# Reading a minibinder interface on a CENP-V/GFA protein

The surface covered by this binder is a patchwork of strands and loops, with aromatic and aliphatic side chains interspersed among charged ones. It belongs to a CENP-V/GFA domain-containing protein from Lecanorineae, and the sequence shown may be just one domain. Every structure and every verdict on binding here is computed, and none is measured.

Target sequence: MSNSESPANVWYEANCHCGAIKYKVNVPSLETQKVTNCNCSICCKNGYLNVYPKRTDVVFHKGEDHMKGYLFGEERCMHKFCPTCGSSLFVDPHMDDPELIVVNVRMFKDIDVDKLELWKYDGFNRLQPRYDV

Starting minibinder, 90 residues: GKRALRKRKLSKKEKRAIRESLKEQVAENENSKKLLEQISEDDLPDTAEAVQKAIFKAFAKSNSKENKAFAVHVQQGGLAQIDLIIEKLQ

Predicted complex (target, then binder):
């Protein structure tokens, strides 16, 4: 009724496995949306389950500078991870544009991944070039 | 090389081919189709790099999850997808 077009956002606490990187993410409740499951090679290898907040909807408690990035292909998306424990945290598609960051919800505290509703996205057939993986 | 091709001015035929390829890529997503229909070939910038950036920004700003996912895929594919489209016109 009053705001059926834009469900209320909630803050999810998140951390990599070792706890070196801790942050919070402001997105609509995961119970009110489908989380993106892309089948492209990097998403498959890293186990990404994605939501797409603004960069300003991600606030670090600690460890932002601890992350390392992986670049491949045209080197336009940085795949950020914890170098201590290997957890895959973000895909940053444009470092100087605050409009979008890709957040791996597997890092969220206190969620049951098996209860997530998934939207299957066919990145494998849509994305060029393909990689030998 | 490919980087020099990305910076040269795109022809009208090349812009049309890029837009048609994007239409094929979003054919199954209603929100993405609607957004792309708002972008004519004449609205595309004059270089492959500027086109890629404009498409990413347009789709990333959308409130639609489908459009945001497409924006990320356009960004991940970078200019390689555009280069392939242009090469096929030869």
């Amino acid at each position: 009724m009053s705001n059926s077009e834009s469900p209320a956002n909630v803050w999810y606490e998140a951390n990599c496995h070792c706890g070196a990187i801790k942050y919070k993410v402001n997105v609509p409740s995961l119970e009110t949306q489908k989380v993106t499951n892309c089948n492209c090679s990097i998403c498959c290898k890293n186990g990404y389950l994605n939501v797409y907040p603004k960069r300003t909807d991600v606030v670090f408690h600690k460890g932002e500078d601890h992350m390392k990035g992986y670049l491949f292909g045209e080197e336009r998306c940085m795949h950020k991870f914890c170098p201590t424990c290997g957890s895959s945290l973000f895909v940053d598609p444009h470092m100087d544009d605050p409009e979008l960051i890709v957040v791996n919800v597997r890092m969220f505290k206190d969620i049951d991944v098996d209860k997530l509703e998934l939207w299957k996205y066919d990145g494998f057939n849509r994305l060029q070039p393909r990689y030998d993986v | 090389g490919k980087r020099a091709l990305r910076k040269r001015k795109l022809s009208k035929k090349e812009k049309r081919a890029i837009r048609e390829s994007l239409k094929e890529q979003v054919a199954e997503n209603e929100n993405s189709k609607k957004l792309l229909e708002q972008i004519s070939e004449d609205d595309l910038p004059d270089t492959a790099e500027a086109v890629q950036k404009a498409i990413f920004k347009a789709f990333a700003k959308s409130n639609s999850k489908e459009n945001k996912a497409f924006a990320v895929h356009v960004q991940q594919g970078g200019l390689a997808q555009i280069d392939l489209i242009i090469e096929k016109l030869q």

At the outset, binder helix 5 runs across target Y52, W119, Y121 and R76, while helix 4 meets target P93 and L100. Each variant is built from the incumbent, the best design so far, and compared with it. Changes always refer to binder residues.

## The binder loop and the target's aromatic strand

Our model estimates that E28Q with N29Y boosts binding. In this binder loop, E28 gives up its salt bridge to target R126. Meanwhile Y29, replacing an asparagine that only grazed the target, lies against target W119 and Y121 and hydrogen-bonds to the D122 backbone. Aromatic packing plausibly outweighs the lost charge pair, though neither change is tested alone. Both are carried forward.

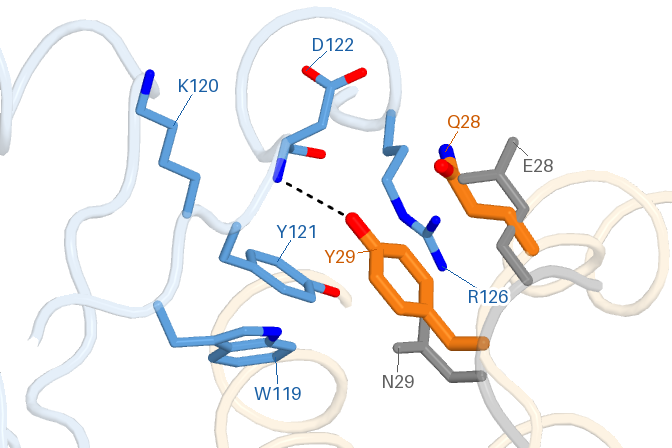
N29Y and E28Q beside target W119, Y121, D122 and R126, with old side chains gray, new ones orange and target residues blue. The close-ups each come from a single predicted structure, whose polar contacts are dashed; only those that persist from model to model count as bonds in the text.

## Helices 4 and 5 across the central surface

In the presence of E66D and G77L, predicted binding is greatly diminished. On helix 5, the shorter D66 still touches target W119, and L77 reaches target L127 and Q128, where glycine made little contact. Binder F56 loses target P98, but these contacts hardly explain so large a drop. The incumbent stays.

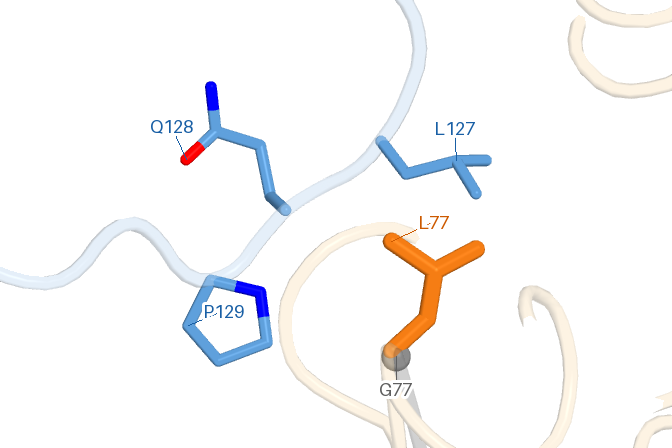
G77L near target L127, Q128 and P129.

Against the incumbent, F56M with A71I is predicted to be far worse. No reliable bound arrangement emerges. The F56 ring on helix 4 had rested on target P93, M95 and P98, while A71 on helix 5 only brushed target L100. Losing a flat ring or crowding a small site could each be responsible, and the pair is dropped.

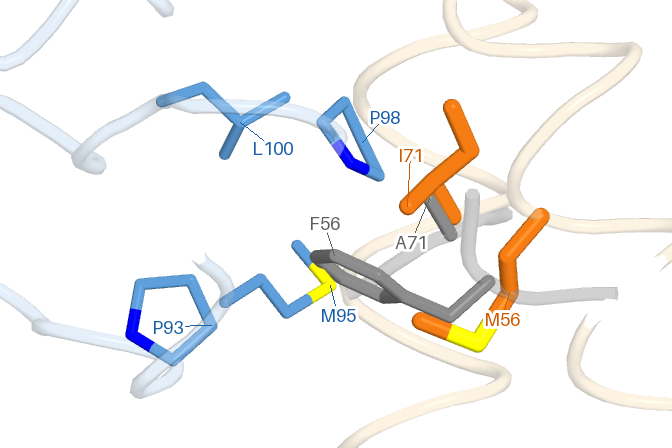
F56M and A71I with target P93, M95, P98 and L100.

The computed result for A69V with Q75V, both on helix 5, is weaker binding. V69 adds target Y52 and W119 to alanine's contact with Y121. V75 keeps glutamine's neighbours but cannot make its side-chain hydrogen bonds to the backbone of target R76 and P93. Those lost bonds are a likely cost, and neither change is kept.

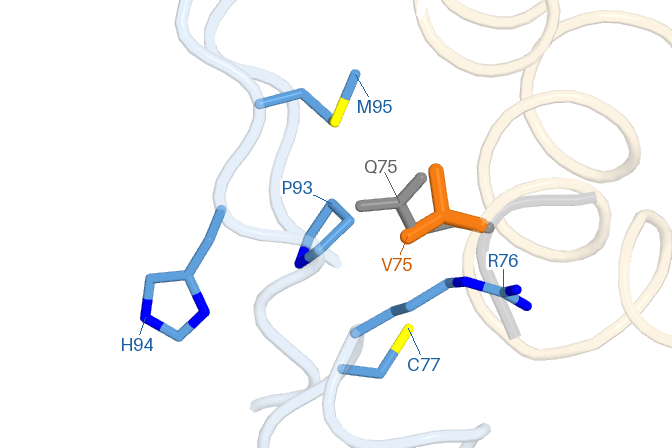
Q75V among target R76, C77, P93 and M95.

With K65R and L79E in helix 5, the binder is predicted to roughly match the incumbent. R65 stays on target W119 but trades a hydrogen bond to the K34 backbone for packing against that residue. E79 forms a salt bridge with target R76, yet sits near the like-charged E74. Gains and losses may cancel, so the incumbent remains.

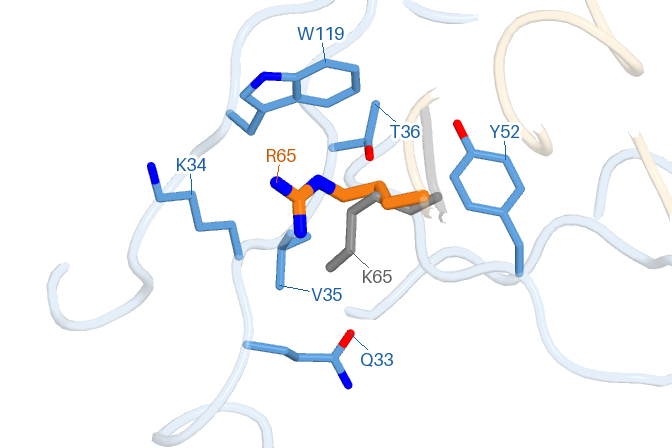
K65R near target Q33, K34 and W119.

What K68E and H73F do, in the model, is sharply reduce binding. The complex can no longer be placed with confidence. On helix 5, K68 had lain along target Y52 and L100, and H73 had hydrogen-bonded to the backbone of target R126. Glutamate shortens and reverses the charged side chain, while phenylalanine cannot form that bond. Either could matter, and both are discarded.

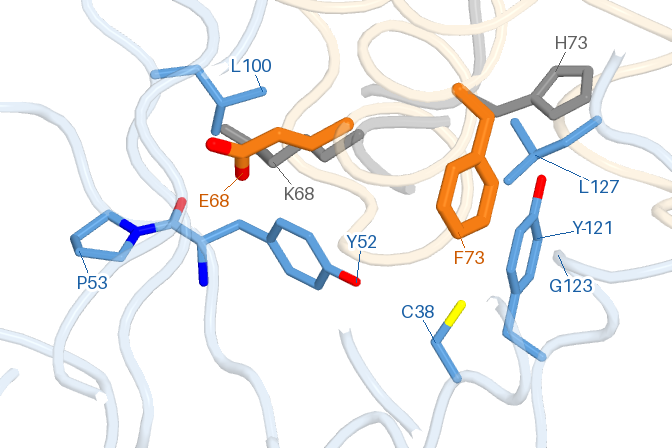
H73F and K68E, laid onto the earlier design's pose, with target Y52, L100, Y121 and L127.

Our model estimates that E66P with Q81E greatly diminishes binding. It finds no convincing pose. E66 had leaned on target W119, whereas Q81 scarcely reached target Q128. Proline lacks the backbone NH used in helical hydrogen bonding and might distort helix 5, but the added acid cannot be excluded. The pair is set aside.

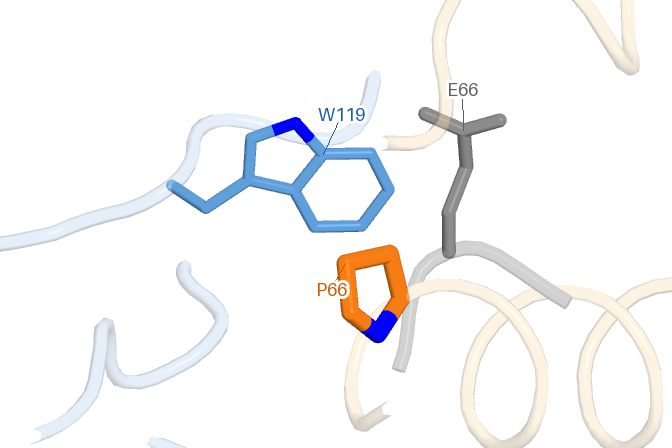
E66P beside target W119.

In the presence of F70R and Q76R, modelled binding appears much diminished. Again the binder has no dependable placement. On helix 5, F70 had little contact with target Y121, but Q76 nestled among target F72, C77 and L127. A long, charged arginine may suit that largely nonpolar recess poorly, and losing F70 could disturb the binder's own packing. Neither is retained.

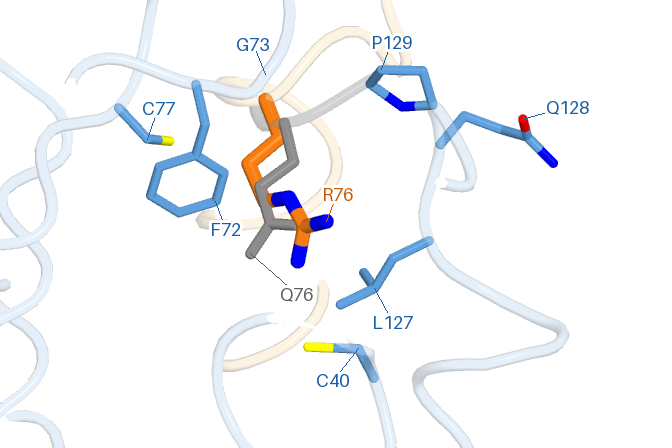
Q76R among target F72, C77 and L127.

Next to the incumbent, F56K with K57Y comes out far worse in the prediction. The pose is too uncertain to supply new contacts. Helix 4 gives up both the ring against target P93, M95 and P98 and a lysine against target D97. Both variants that replace F56 fare badly, suggesting that the ring matters, although each has a second change. The incumbent holds.

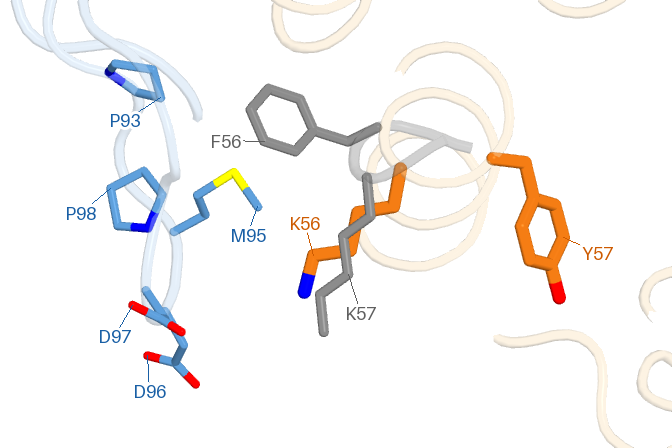
F56K and K57Y near target P93, M95, D97 and P98.

## Helix 2, helix 5 and their neighbours

The calculation for L22F gives tighter binding. Neither leucine nor phenylalanine at this helix 2 position touches the target steadily. Elsewhere, binder K2 gains a salt bridge to target E74 and binder A80 meets target Q128, while backbone hydrogen bonds to E74 disappear. The benefit belongs to this lone change and seems indirect, perhaps through how the binder's helices settle together. It is carried forward.

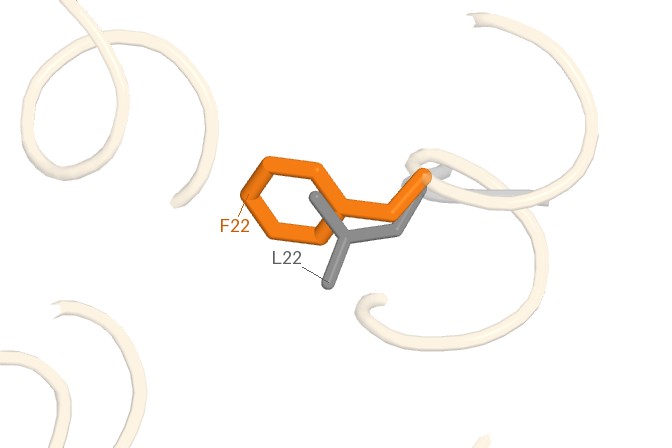
L22F, with no target residue close enough to be drawn.

With A60L and A69L in place, the binder is expected to fall far short of the incumbent. On helix 4, L60 largely loses the contact alanine had with target L100. On helix 5, L69 spreads from target Y121 onto Y52 and W119, but binder Y29, F56 and Q76 each lose an interaction. The larger side chains may wedge the partners out of register, and both are dropped.

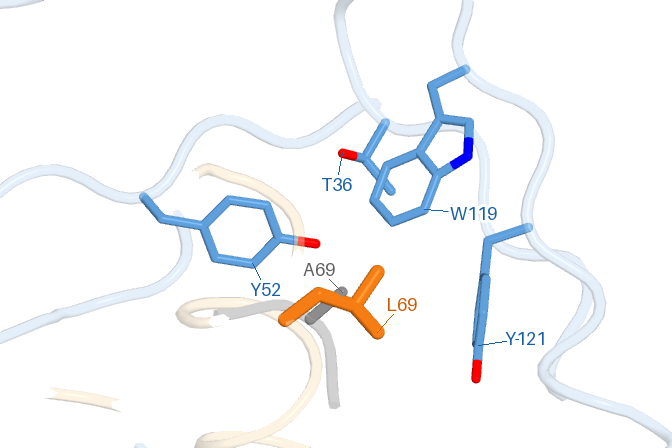
A69L among target T36, Y52, W119 and Y121.

What A80E and L84K do, according to the prediction, is boost binding. Both helix 5 positions let go of target Q128. K84 has no lasting partner, and E80 lies against target E74 despite their like charges, so local contacts explain little. The gain may come from helix 2, where F22 and Q25 now touch target L127 and Q25 hydrogen-bonds to its backbone. This variant becomes the incumbent.

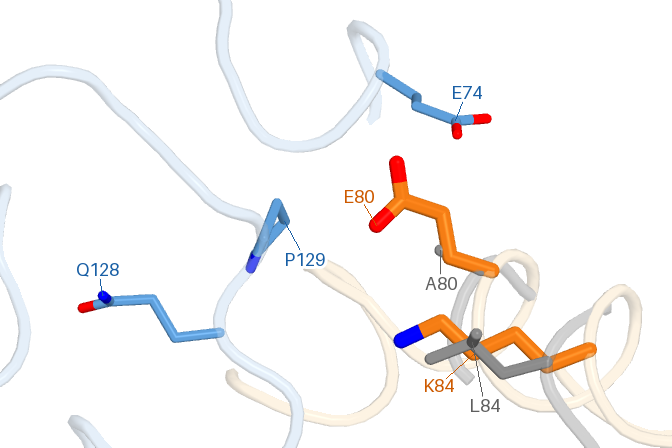
A80E and L84K near target E74, Q128 and P129.

Our model estimates that A60S with E80N diminishes binding. S60 still touches target L100, and N80 removes the like-charge pairing while its backbone hydrogen-bonds to target E74. That looks harmless, but binder F22 loses target L127, and Q25 loses its bond to that residue's backbone. These more distant losses may account for the result, and the changes are not kept.

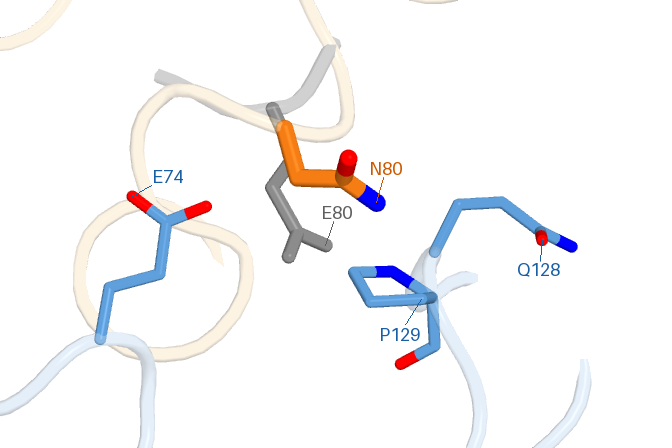
E80N near target E74, Q128 and P129.

In the presence of F22V and Q25K on helix 2, computed binding appears diminished. Valine does not reach target L127 as the ring did. K25 still touches L127 but loses glutamine's hydrogen bond to its backbone, and binder H73 loses its bonds to the backbone of target G123 and R126. A looser hold on this target loop is a reasonable reading. The incumbent stays.

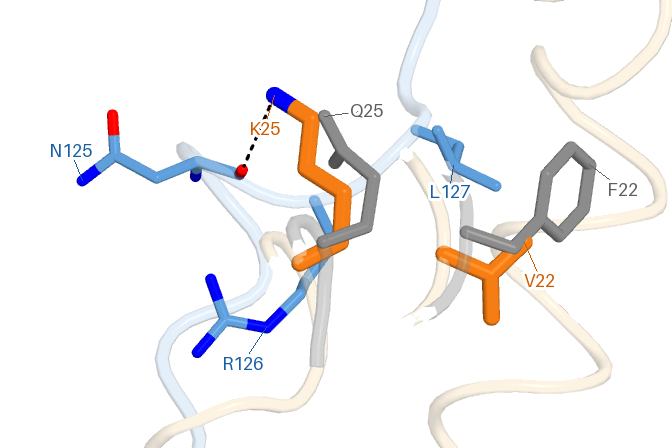
Q25K and F22V beside target N125, R126 and L127.

Compared with the incumbent, A69S with L79F is predicted to be much worse. On helix 5, S69 replaces nonpolar contact with target Y52 by a hydrogen bond, while F79 mostly loses leucine's contact with target R76. Binder F22, Q25 and Y29 also shed interactions. The new hydrogen bond apparently cannot compensate, and the pair is discarded.

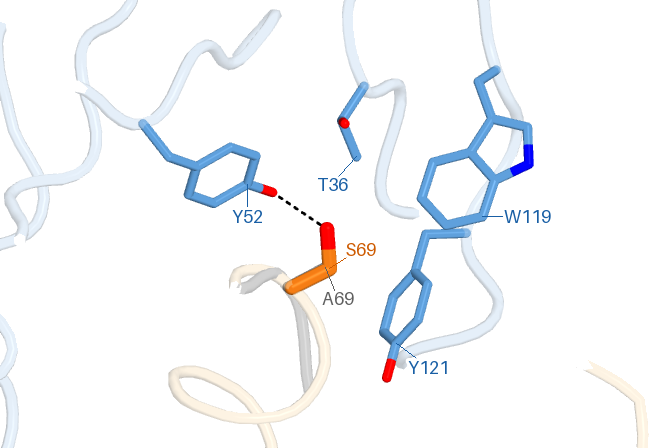
A69S among target T36, Y52, W119 and Y121.

For Q25M with E66R, the computation gives far weaker binding. No trustworthy complex results. Methionine lacks the amide with which Q25 bonded to the target L127 backbone, and arginine reverses the charge beside target W119. Every variant altering E66 has fared very badly, which casts suspicion there without isolating it. Neither change survives.

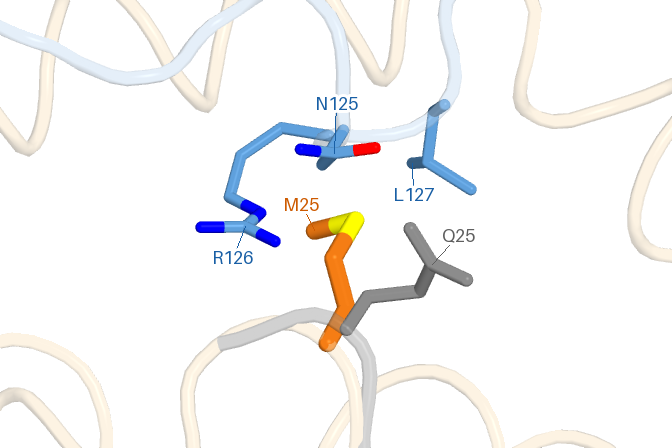
Q25M, laid onto the earlier design's pose, beside target N125, R126 and L127.

With K68V alone, the binder is predicted to underperform the incumbent by a wide margin. Valine still touches target Y52 and L100, but binder F22, A60 and A69 lose contacts with target L127, L100 and Y52, respectively. Lysine's length, charge or better helix-forming tendency may keep the binder seated, which would also fit the variant containing K68E. K68 stays.

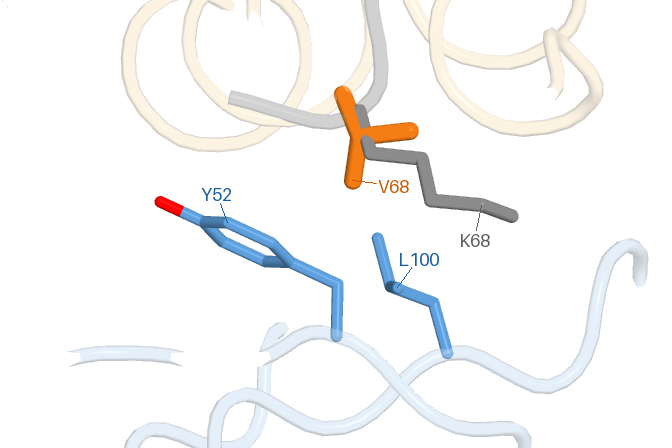
K68V between target Y52 and L100.

What F22N and Q28D do, in the model, is leave binding about as it was. N22 only skims target L127, while D28 in the binder loop turns a hydrogen bond with target R126 into a salt bridge. Either the charge pair offsets the lost ring, or the ring's direct contact matters little. The incumbent is retained.

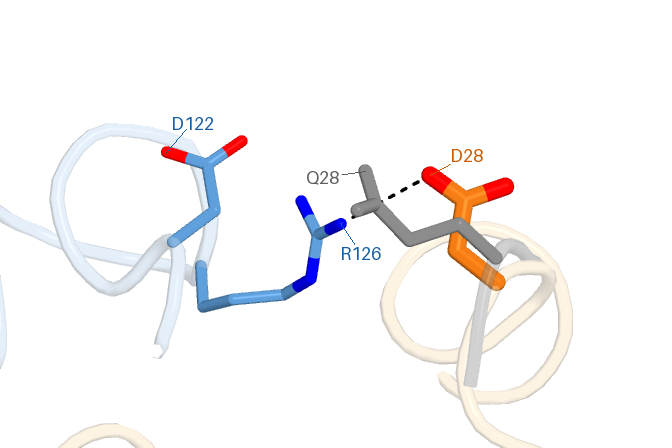
Q28D near target D122 and R126.

Our model estimates that Q25V with K61S leaves binding essentially unchanged. V25 loses the hydrogen bond to the target L127 backbone but lies against both R126 and L127. On helix 4, S61 gives up lysine's salt bridge to target E99. Neither polar interaction therefore seems indispensable, which tempers the earlier readings of Q25. The changes are not adopted.

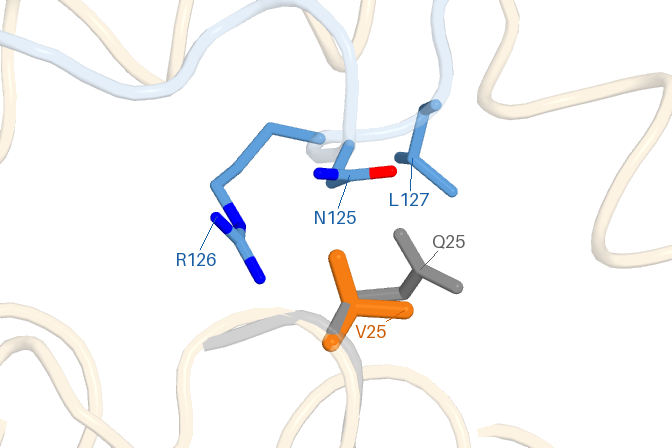
Q25V beside target N125, R126 and L127.

## The whole interface

The best design is the variant that introduces A80E and L84K, and it also carries E28Q, N29Y and L22F. Its interface is modelled with confidence, and it is predicted to bind far better than the start.

Final sequence: GKRALRKRKLSKKEKRAIRESFKEQVAQYENSKKLLEQISEDDLPDTAEAVQKAIFKAFAKSNSKENKAFAVHVQQGGLEQIDKIIEKLQ

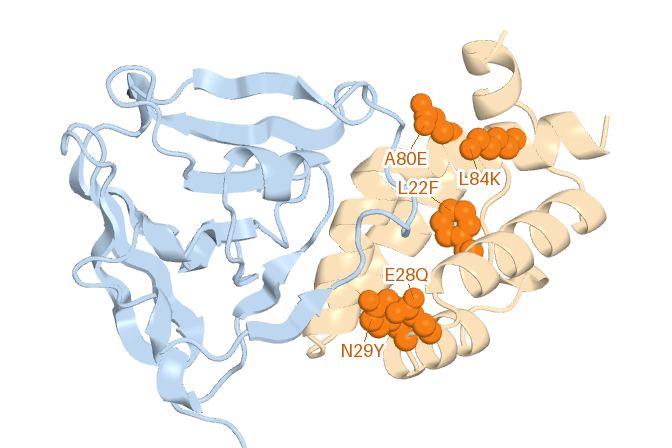
The whole final complex, with the target pale blue, the binder pale orange and side chains that differ from the start as orange spheres.

For this target, the predictions favor aromatic rings at binder position 29, against target W119 and Y121, and at position 56, against target P93 and M95. They favor lysine at 68 along target Y52 and L100, with small alanines at 60 and 69 and glutamate at 66. Binder H73 and Q75 supply hydrogen bonds to the target backbone, while Q76 fits against target F72 and C77. Of these preferences, only K68 is tested alone.

Around target R126, L127 and E74, the predictions favor F22 and the E80/K84 pair, probably in part through how the binder sits, although positions 22, 25 and 28 tolerate some alternatives. They argue against extra bulk at 60, 69 and 77, proline at 66, arginine at 76 and valine at 68. Above all, they favor preserving the fit of helix 5, since a new local contact can come with losses elsewhere on the interface.